# Changing a minibinder against a Chondromyces STAS/SEC14 protein

The target was a STAS/SEC14 domain-containing protein from Chondromyces, or possibly one domain of it.

Target sequence: MFLIKVDRIRALVLCTLWGRIELDEMRRFDTEFGDALTCLQGRNIRINADFRGLKPVAPQIAEILRRRQEHALDCGATKIAEVADSEVLSLQLTRIARESGADRITRRFPTDLAARVWLLDDQA

Starting binder, 88 residues: NEEDEEKKEEIDELFYEAVDILEELEKEIKKKKGKDKKIGFKILEILADFVFGVTYEEAKKAIDEALKLFKDQKKLLKKFLEIFKKLN

Predicted starting complex, target first:
Amino acid sequence: MFLIKVDRIRALVLCTLWGRIELDEMRRFDTEFGDALTCLQGRNIRINADFRGLKPVAPQIAEILRRRQEHALDCGATKIAEVADSEVLSLQLTRIARESGADRITRRFPTDLAARVWLLDDQA
Amino acid sequence: NEEDEEKKEEIDELFYEAVDILEELEKEIKKKKGKDKKIGFKILEILADFVFGVTYEEAKKAIDEALKLFKDQKKLLKKFLEIFKKLN
């Protein structure tokens, strides 16, 4: 399951993924997320990705996320906050971020509050 | 084609079985304390890298270490190794 919200004033993309994501659902998420990035292209884009309750994703789905992270970098994303409560998922997310190059702007947090504080802090 | 889709479904099933084993190991690691907990998370990282795309040789070394740390989970670790062989 997924949800995407766009804050056009702050150039903020808020997404949530949870459960066992299937390929069809991931393709719909990918389309909406890509549209959000294109809409905000060139701005100081910040992304909050809440992955609490997300099952680690199958390889084809991981590749979709990797490519979209590359697209986010190309569009001007400067901070990606990931919320995760599983070490196994966190290990997968770390690998995906390294493969996309997004690891340089990505931080992971156990809570949404900690993620939001870091994400909206203009000094870090 | 239909044969490629059947293999993809089989690979996905093996992937999720391996992930379930990793998650069970994580629960056991969280029960450990001190040095054993730290070693457990290092082993988990190596095993997770196989599921997410690293070499068989590193997997075998990590499984040998995991058998020492998780003596009560030998069946689970043997199942993980069989899944890994099928994925590679």

The target's site included loop residues Arg20 and Lys55 to Ala58, followed by helical Pro59 and Gln60, and a second helical stretch bearing Glu87, Val88, Leu91, Gln92 and Arg95. The starting binder met it with helices 1 and 2.

All structures and binding outcomes here came from prediction, and none was measured. Each mutant was built from the baseline, the best design so far, and was discarded unless it replaced that baseline.

1. The binder changes p.Asp20Glu and p.Leu22Phe altered helix 1, where Asp20 formed a salt bridge with target Lys55 and Leu22 rested on target Val88. The mutant ranked far lower. It could not be placed reliably on the target, so either larger side chain may have been a poor fit.

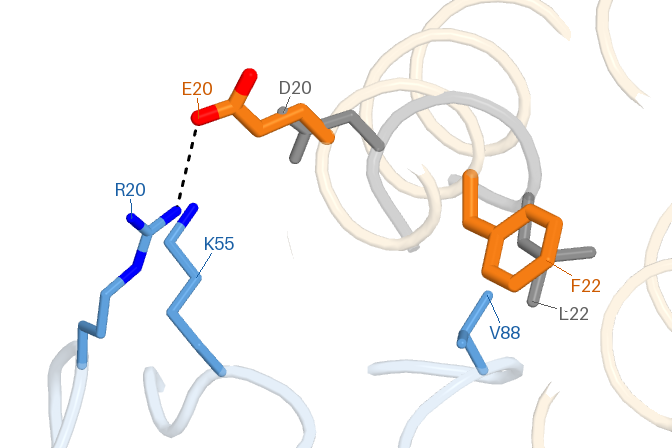
Binder p.Leu22Phe and p.Asp20Glu near target Arg20, Lys55 and Val88, with old side chains gray, new ones orange and target residues blue. Throughout, dashed lines are the polar contacts of just the one model drawn; the description keeps to bonds found in a majority of the models.

2. Next came p.Glu28Gln, p.Gly53Ser and p.Lys85Glu. Of these positions, only Gly53 in helix 2 engaged the target, through a backbone hydrogen bond to Arg95. A predicted gain made this the baseline. Ser53 lay against target Arg95 while the other two stayed out of contact, though the credit could not be divided.

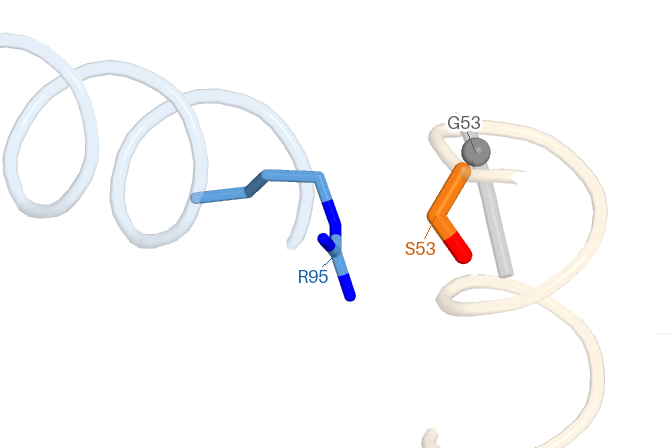
Binder p.Gly53Ser beside target Arg95.

3. In helix 1, p.Phe15Ile, p.Val19Ile and p.Glu23Asn replaced residues that respectively covered target Pro56 to Pro59, touched Pro56, and bridged to Lys55. The predicted loss was large. Ile19 retained target Pro56, but Ile15 reached only Pro59 and Asn23 made no salt bridge. Reduced loop coverage and the missing charge pair were plausible causes.

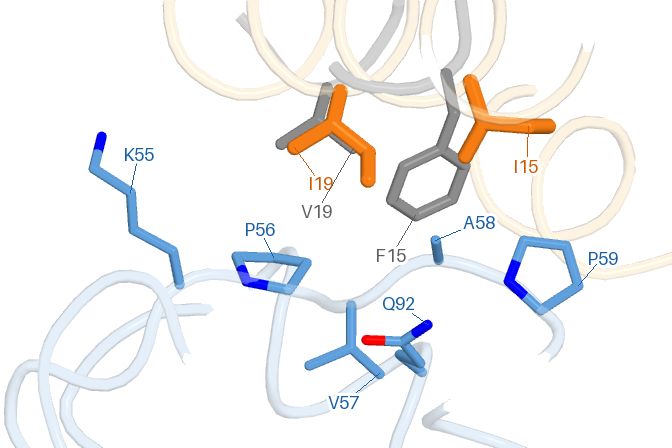
Binder p.Phe15Ile and p.Val19Ile with target Lys55 to Pro59 and Gln92.

4. The changes p.Lys27Glu in helix 1 and p.Ala59Val in helix 3 involved residues with no lasting target contact. This mutant was expected to be a much weaker binder. Neither replacement reached the target, leaving the drop unexplained by contacts.

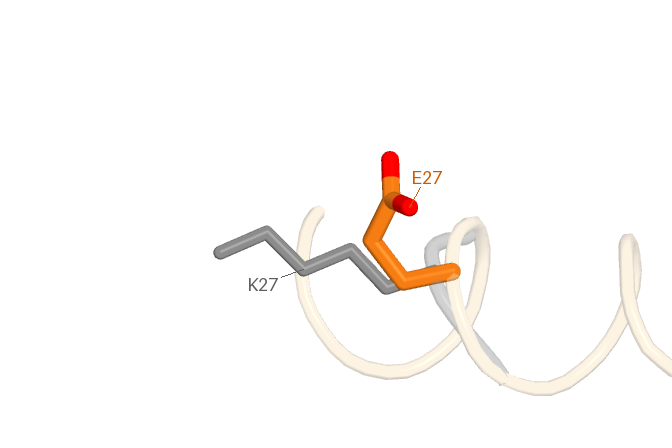
Binder p.Lys27Glu, with no target residue close enough to draw.

5. Likewise, p.Glu24Lys in helix 1 and p.Phe70Arg in helix 4 altered positions without steady target partners. The mutant ranked higher and became the baseline. Neither new residue made a steady contact, but binder Tyr56 now met target Gln60, suggesting an indirect adjustment of the fit.

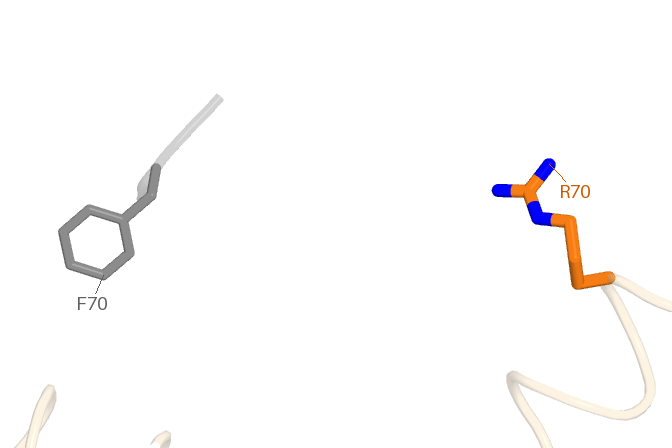
Binder p.Phe70Arg, with the old binder overlaid on the new pose and no target residue close enough to draw.

6. This mutant paired p.Ala59Val with p.Gln73Glu in helix 4, again at positions clear of the target. It ranked far lower, and binder Tyr56 lost target Gln60. Val59 had now appeared in two large predicted losses, so its branched side chain may have disturbed helix 3, although it was never tested alone.

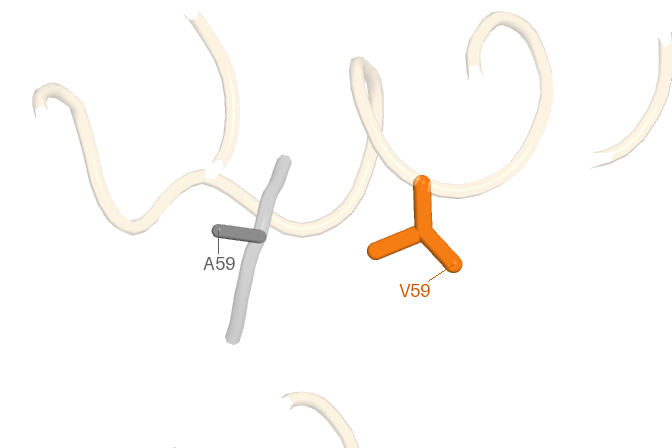
Binder p.Ala59Val, with the old binder overlaid on the new pose and no target residue close enough to draw.

7. With p.Asp12Met and p.Ala48Phe, the residues replaced were Asp12, which grazed target Ala58 and Pro59, and Ala48, which sat against target Leu91. A large predicted loss followed. No dependable binding arrangement emerged, perhaps because a phenyl ring needed more room than alanine had occupied.

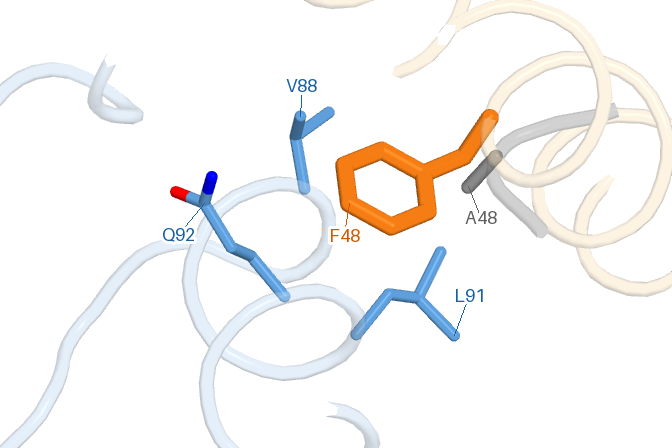
Binder p.Ala48Phe near target Val88, Leu91 and Gln92.

8. Two aromatics were exchanged in p.Phe52Gln and p.Tyr56Ile. Phe52 had nestled among target Pro56, Val88, Leu91 and Gln92, and Tyr56 against Pro59 and Gln60. Much weaker binding was predicted. Gln52 hydrogen-bonded to target Gln92 and Arg95 but abandoned the nonpolar partners, while Ile56 lost contact. The new bonds apparently could not replace that packing.

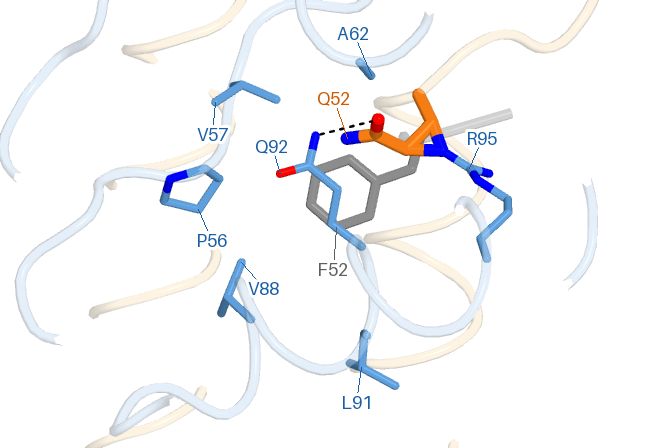
Binder p.Phe52Gln amid target Pro56, Val88, Leu91, Gln92 and Arg95.

9. The changes p.Lys24Glu, p.Ser53Gly and p.Glu85Lys restored starting residues; only Ser53 had been touching the target, lightly, at Arg95. The mutant ranked lower. Gly53 still brushed target Arg95, so contacts offered no explanation, but at least one of the undone changes seemed useful.

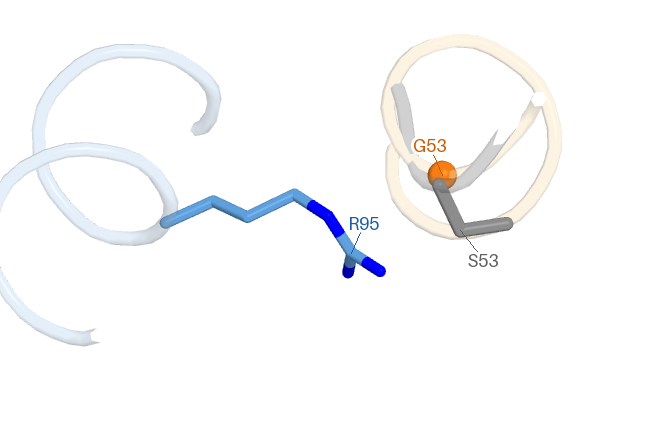
Binder p.Ser53Gly beside target Arg95.

10. Val19 lay against target Pro56 and loop residue Thr55 skimmed target Pro59 before p.Val19Asp and p.Thr55Tyr. The result was a large predicted loss, with no trustworthy placement. Burying a carboxylate against proline was probably costly, though the tyrosine could also have contributed.

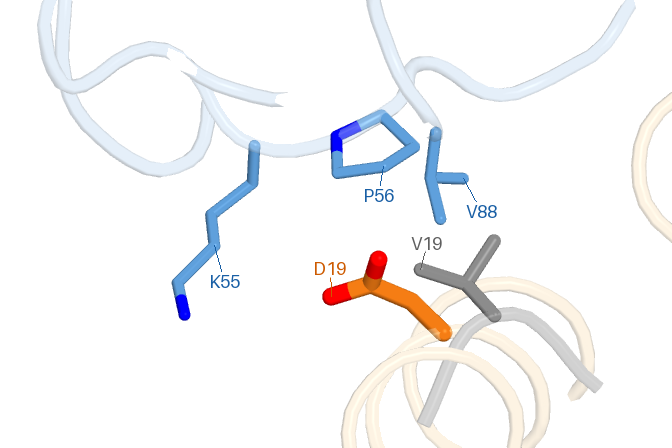
Binder p.Val19Asp near target Lys55, Pro56 and Val88.

11. The pair p.Ser53Glu and p.Tyr56Leu replaced a light contact with target Arg95 and the ring lying on target Pro59 and Gln60. This mutant ranked far lower. Glu53 reached target Arg95 but approached the negatively charged Glu99, and Leu56, like isoleucine earlier, lost contact. Both repulsion and lost packing may have mattered.

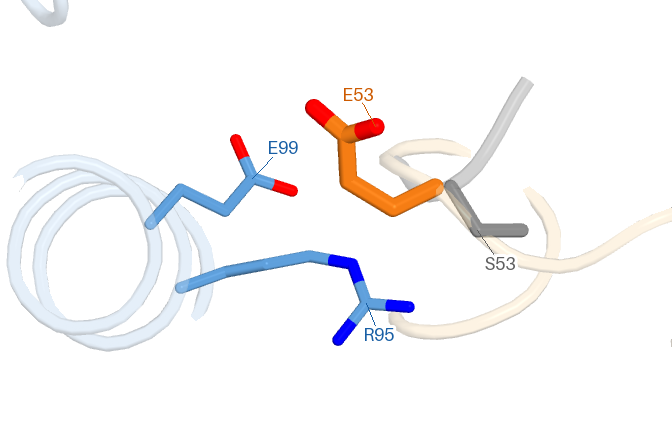
Binder p.Ser53Glu with target Arg95 and Glu99.

12. In helix 2, p.Asp36Leu altered a residue away from the interface, and p.Ala48Gly removed the methyl group touching target Leu91. The mutant was expected to be a much stronger binder and became the baseline. Gly48 only grazed target Leu91, and Leu36 made no steady contact. Extra room may have helped the helices settle together, or Leu36 may have benefited the binder's own fold.

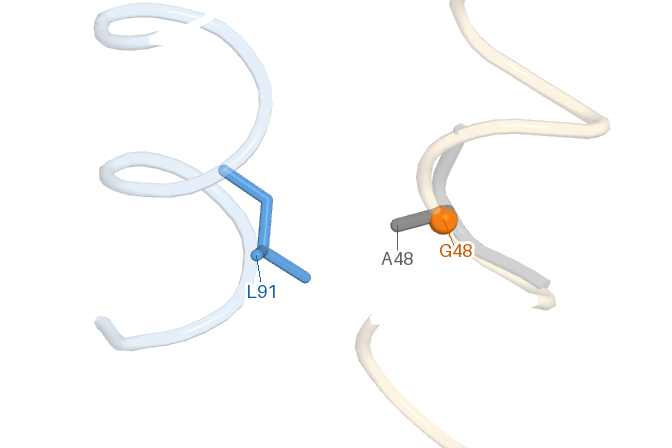
Binder p.Ala48Gly opposite target Leu91.

13. Then came p.Glu26Gln and p.Phe52Asn. Glu26 had hydrogen-bonded to the backbone of target Glu87 and Val88, while Phe52 filled the patch between target Pro56 and Leu91. The predicted loss was large, and the binder's position became uncertain. A carboxylate likely suited those backbone amides near a helix start better, and asparagine offered little nonpolar surface.

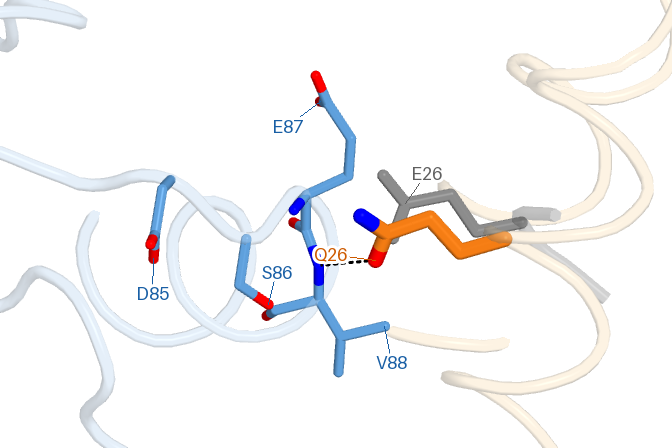
Binder p.Glu26Gln beside target Asp85 to Val88.

14. The changes p.Phe52Trp and p.Thr55Tyr enlarged that same phenylalanine and the threonine skimming target Pro59. The mutant ranked far lower. Tyr55 rested on target Pro59, but Trp52 traded target Leu91 for Arg95, and binder Glu26 lost its hydrogen bond to target Val88. The added bulk may have shifted the interface.

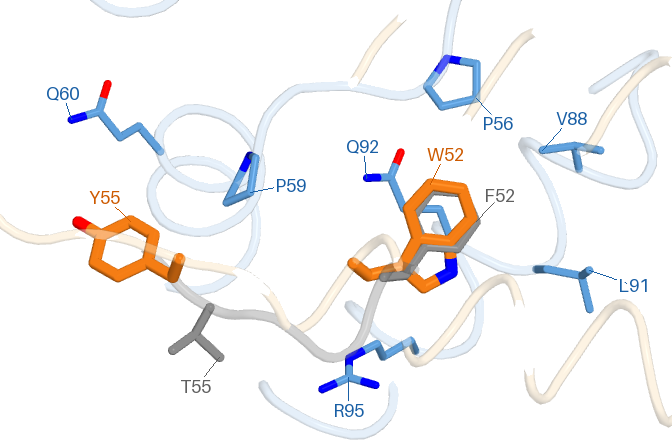
Binder p.Phe52Trp and p.Thr55Tyr with target Pro56, Pro59, Val88, Leu91 and Arg95.

15. Before p.Tyr16Leu and p.Arg70His, Tyr16 contacted target Arg20, Lys55 and Ala58, hydrogen-bonding to the Ala58 backbone, and Arg70 brushed target Pro59. This mutant was expected to be a far weaker binder. Leu16 made only faint contacts, His70 made no steady ones, and salt bridges from binder Glu13 to target Arg20 and binder Asp20 to target Lys55 vanished. Tyrosine may have held this whole region in place.

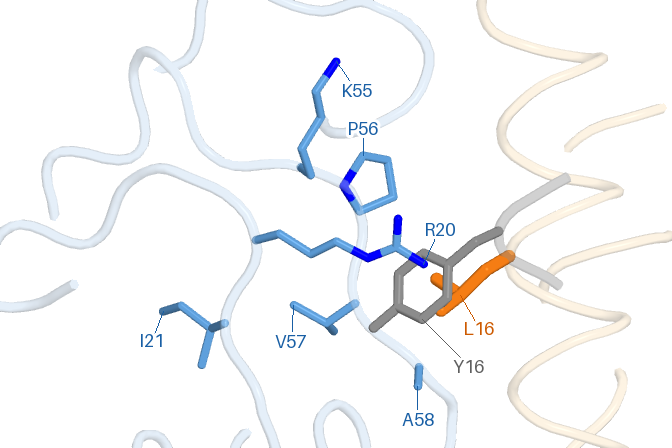
Binder p.Tyr16Leu near target Arg20 and Lys55 to Ala58.

16. The trio p.Tyr16Trp, p.Glu26Arg and p.Asp49Gln replaced that tyrosine, the glutamate bonded to the target backbone, and a salt bridge partner of target Arg95. It ranked far lower. Trp16 covered the loop and Arg26 paired with target Glu87, but both positions lost their backbone hydrogen bonds. Salt bridges to target Arg20, Lys55 and Arg95 also disappeared, probably outweighing the new pairing.

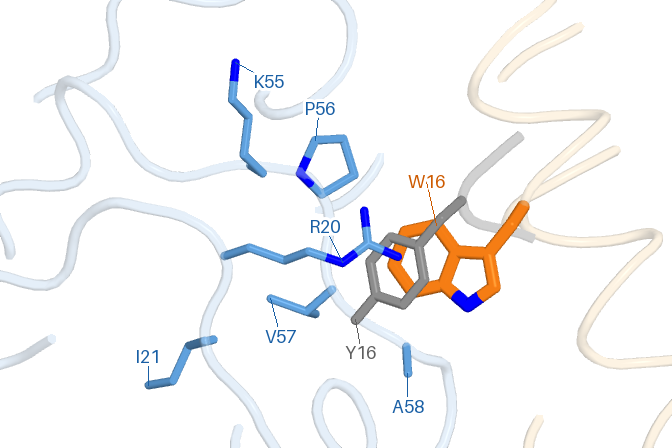
Binder p.Tyr16Trp near target Arg20 and Lys55 to Ala58.

17. With p.Glu23Val and p.Phe52Tyr, a glutamate bridging to target Lys55 was removed and the ring between target Pro56 and Leu91 gained a hydroxyl. A large predicted loss resulted. Tyr52 hydrogen-bonded to the target Val88 backbone, while Val23 touched Val88 without any salt bridge. The lost charge or the hydroxyl's extra bulk could have been responsible.

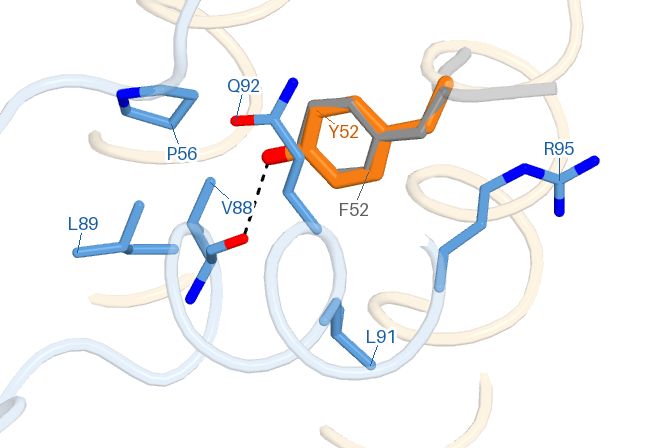
Binder p.Phe52Tyr among target Pro56, Val88, Leu91 and Gln92.

18. Early in helix 1, p.Asp12Ala, p.Glu13Trp and p.Phe15Ala replaced a light touch on target Ala58 and Pro59, the salt bridge to target Arg20, and the ring spanning target Pro56 to Pro59. The mutant ranked far lower and had no reliable docked position. As in mutant 3, losing Phe15 was a likely contributor.

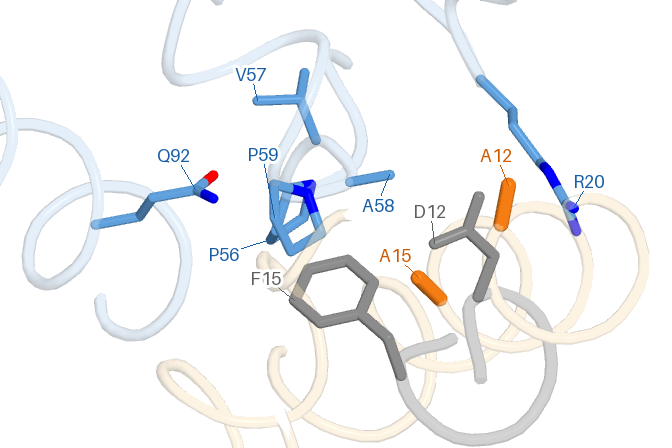
Binder p.Phe15Ala and p.Asp12Ala near target Arg20 and Pro56 to Pro59, with the mutant overlaid on the earlier design's pose.

19. The changes p.Glu23Asp and p.Gly48Pro affected the glutamate contacting target Lys55 and Val88 and the glycine beside target Leu91. Predicted binding was much weaker. Asp23 kept the salt bridge but lost target Val88; Pro48 met target Leu91, while binder Glu45 lost it. Proline may have distorted helix 2.

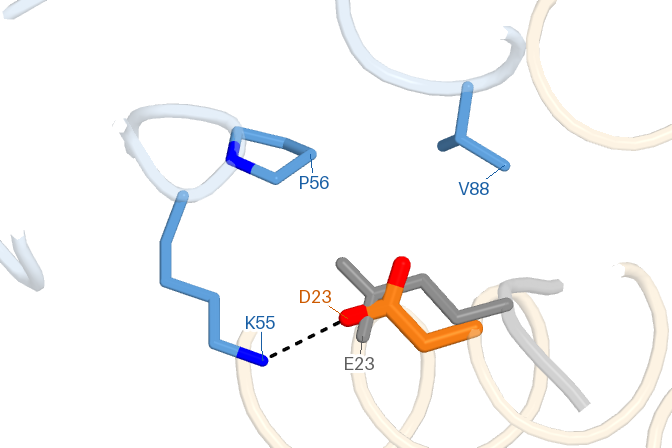
Binder p.Glu23Asp near target Lys55, Pro56 and Val88.

Mutant 12 was the best design overall, ranking far higher than the start, with a confidently predicted interface. It carried p.Glu24Lys, p.Glu28Gln, p.Asp36Leu, p.Ala48Gly, p.Gly53Ser, p.Phe70Arg and p.Lys85Glu.

Final sequence: NEEDEEKKEEIDELFYEAVDILEKLEKQIKKKKGKLKKIGFKILEILGDFVFSVTYEEAKKAIDEALKLRKDQKKLLKKFLEIFEKLN

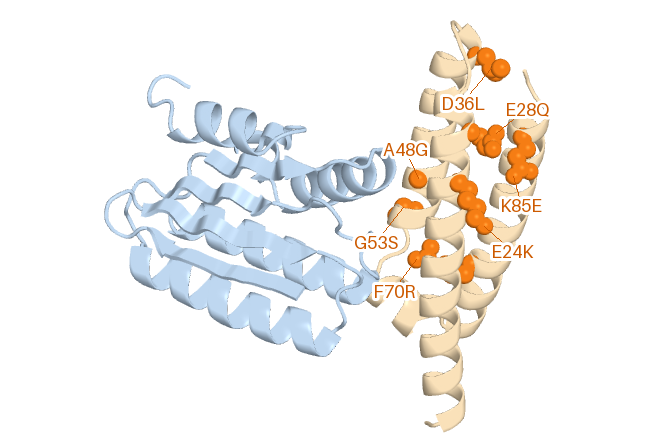
The final complex, with the target pale blue, the binder pale orange and side chains that differ from the start as orange spheres.

Because changes always came in groups, lessons about single positions remained inferences. The predictions favored a nonpolar center: binder Phe15 and Val19 on the target's Pro56 loop, Leu22 and Leu44 on target Val88, and Phe52 between target Pro56 and Leu91. They favored tyrosines at binder positions 16 and 56, hydrogen-bonding to target Ala58 and Gln60.

Around that center, they favored acidic binder residues: Glu13 for target Arg20, Asp20 and Glu23 for target Lys55, Asp49 for target Arg95, and Glu26 for the backbone of target Glu87 and Val88. Small side chains suited binder positions 48, 53 and 59. The predictions argued against replacing the interface aromatics, even with other rings, putting charge at binder position 19, placing an acid near target Glu99, or introducing bulk or proline opposite target Leu91.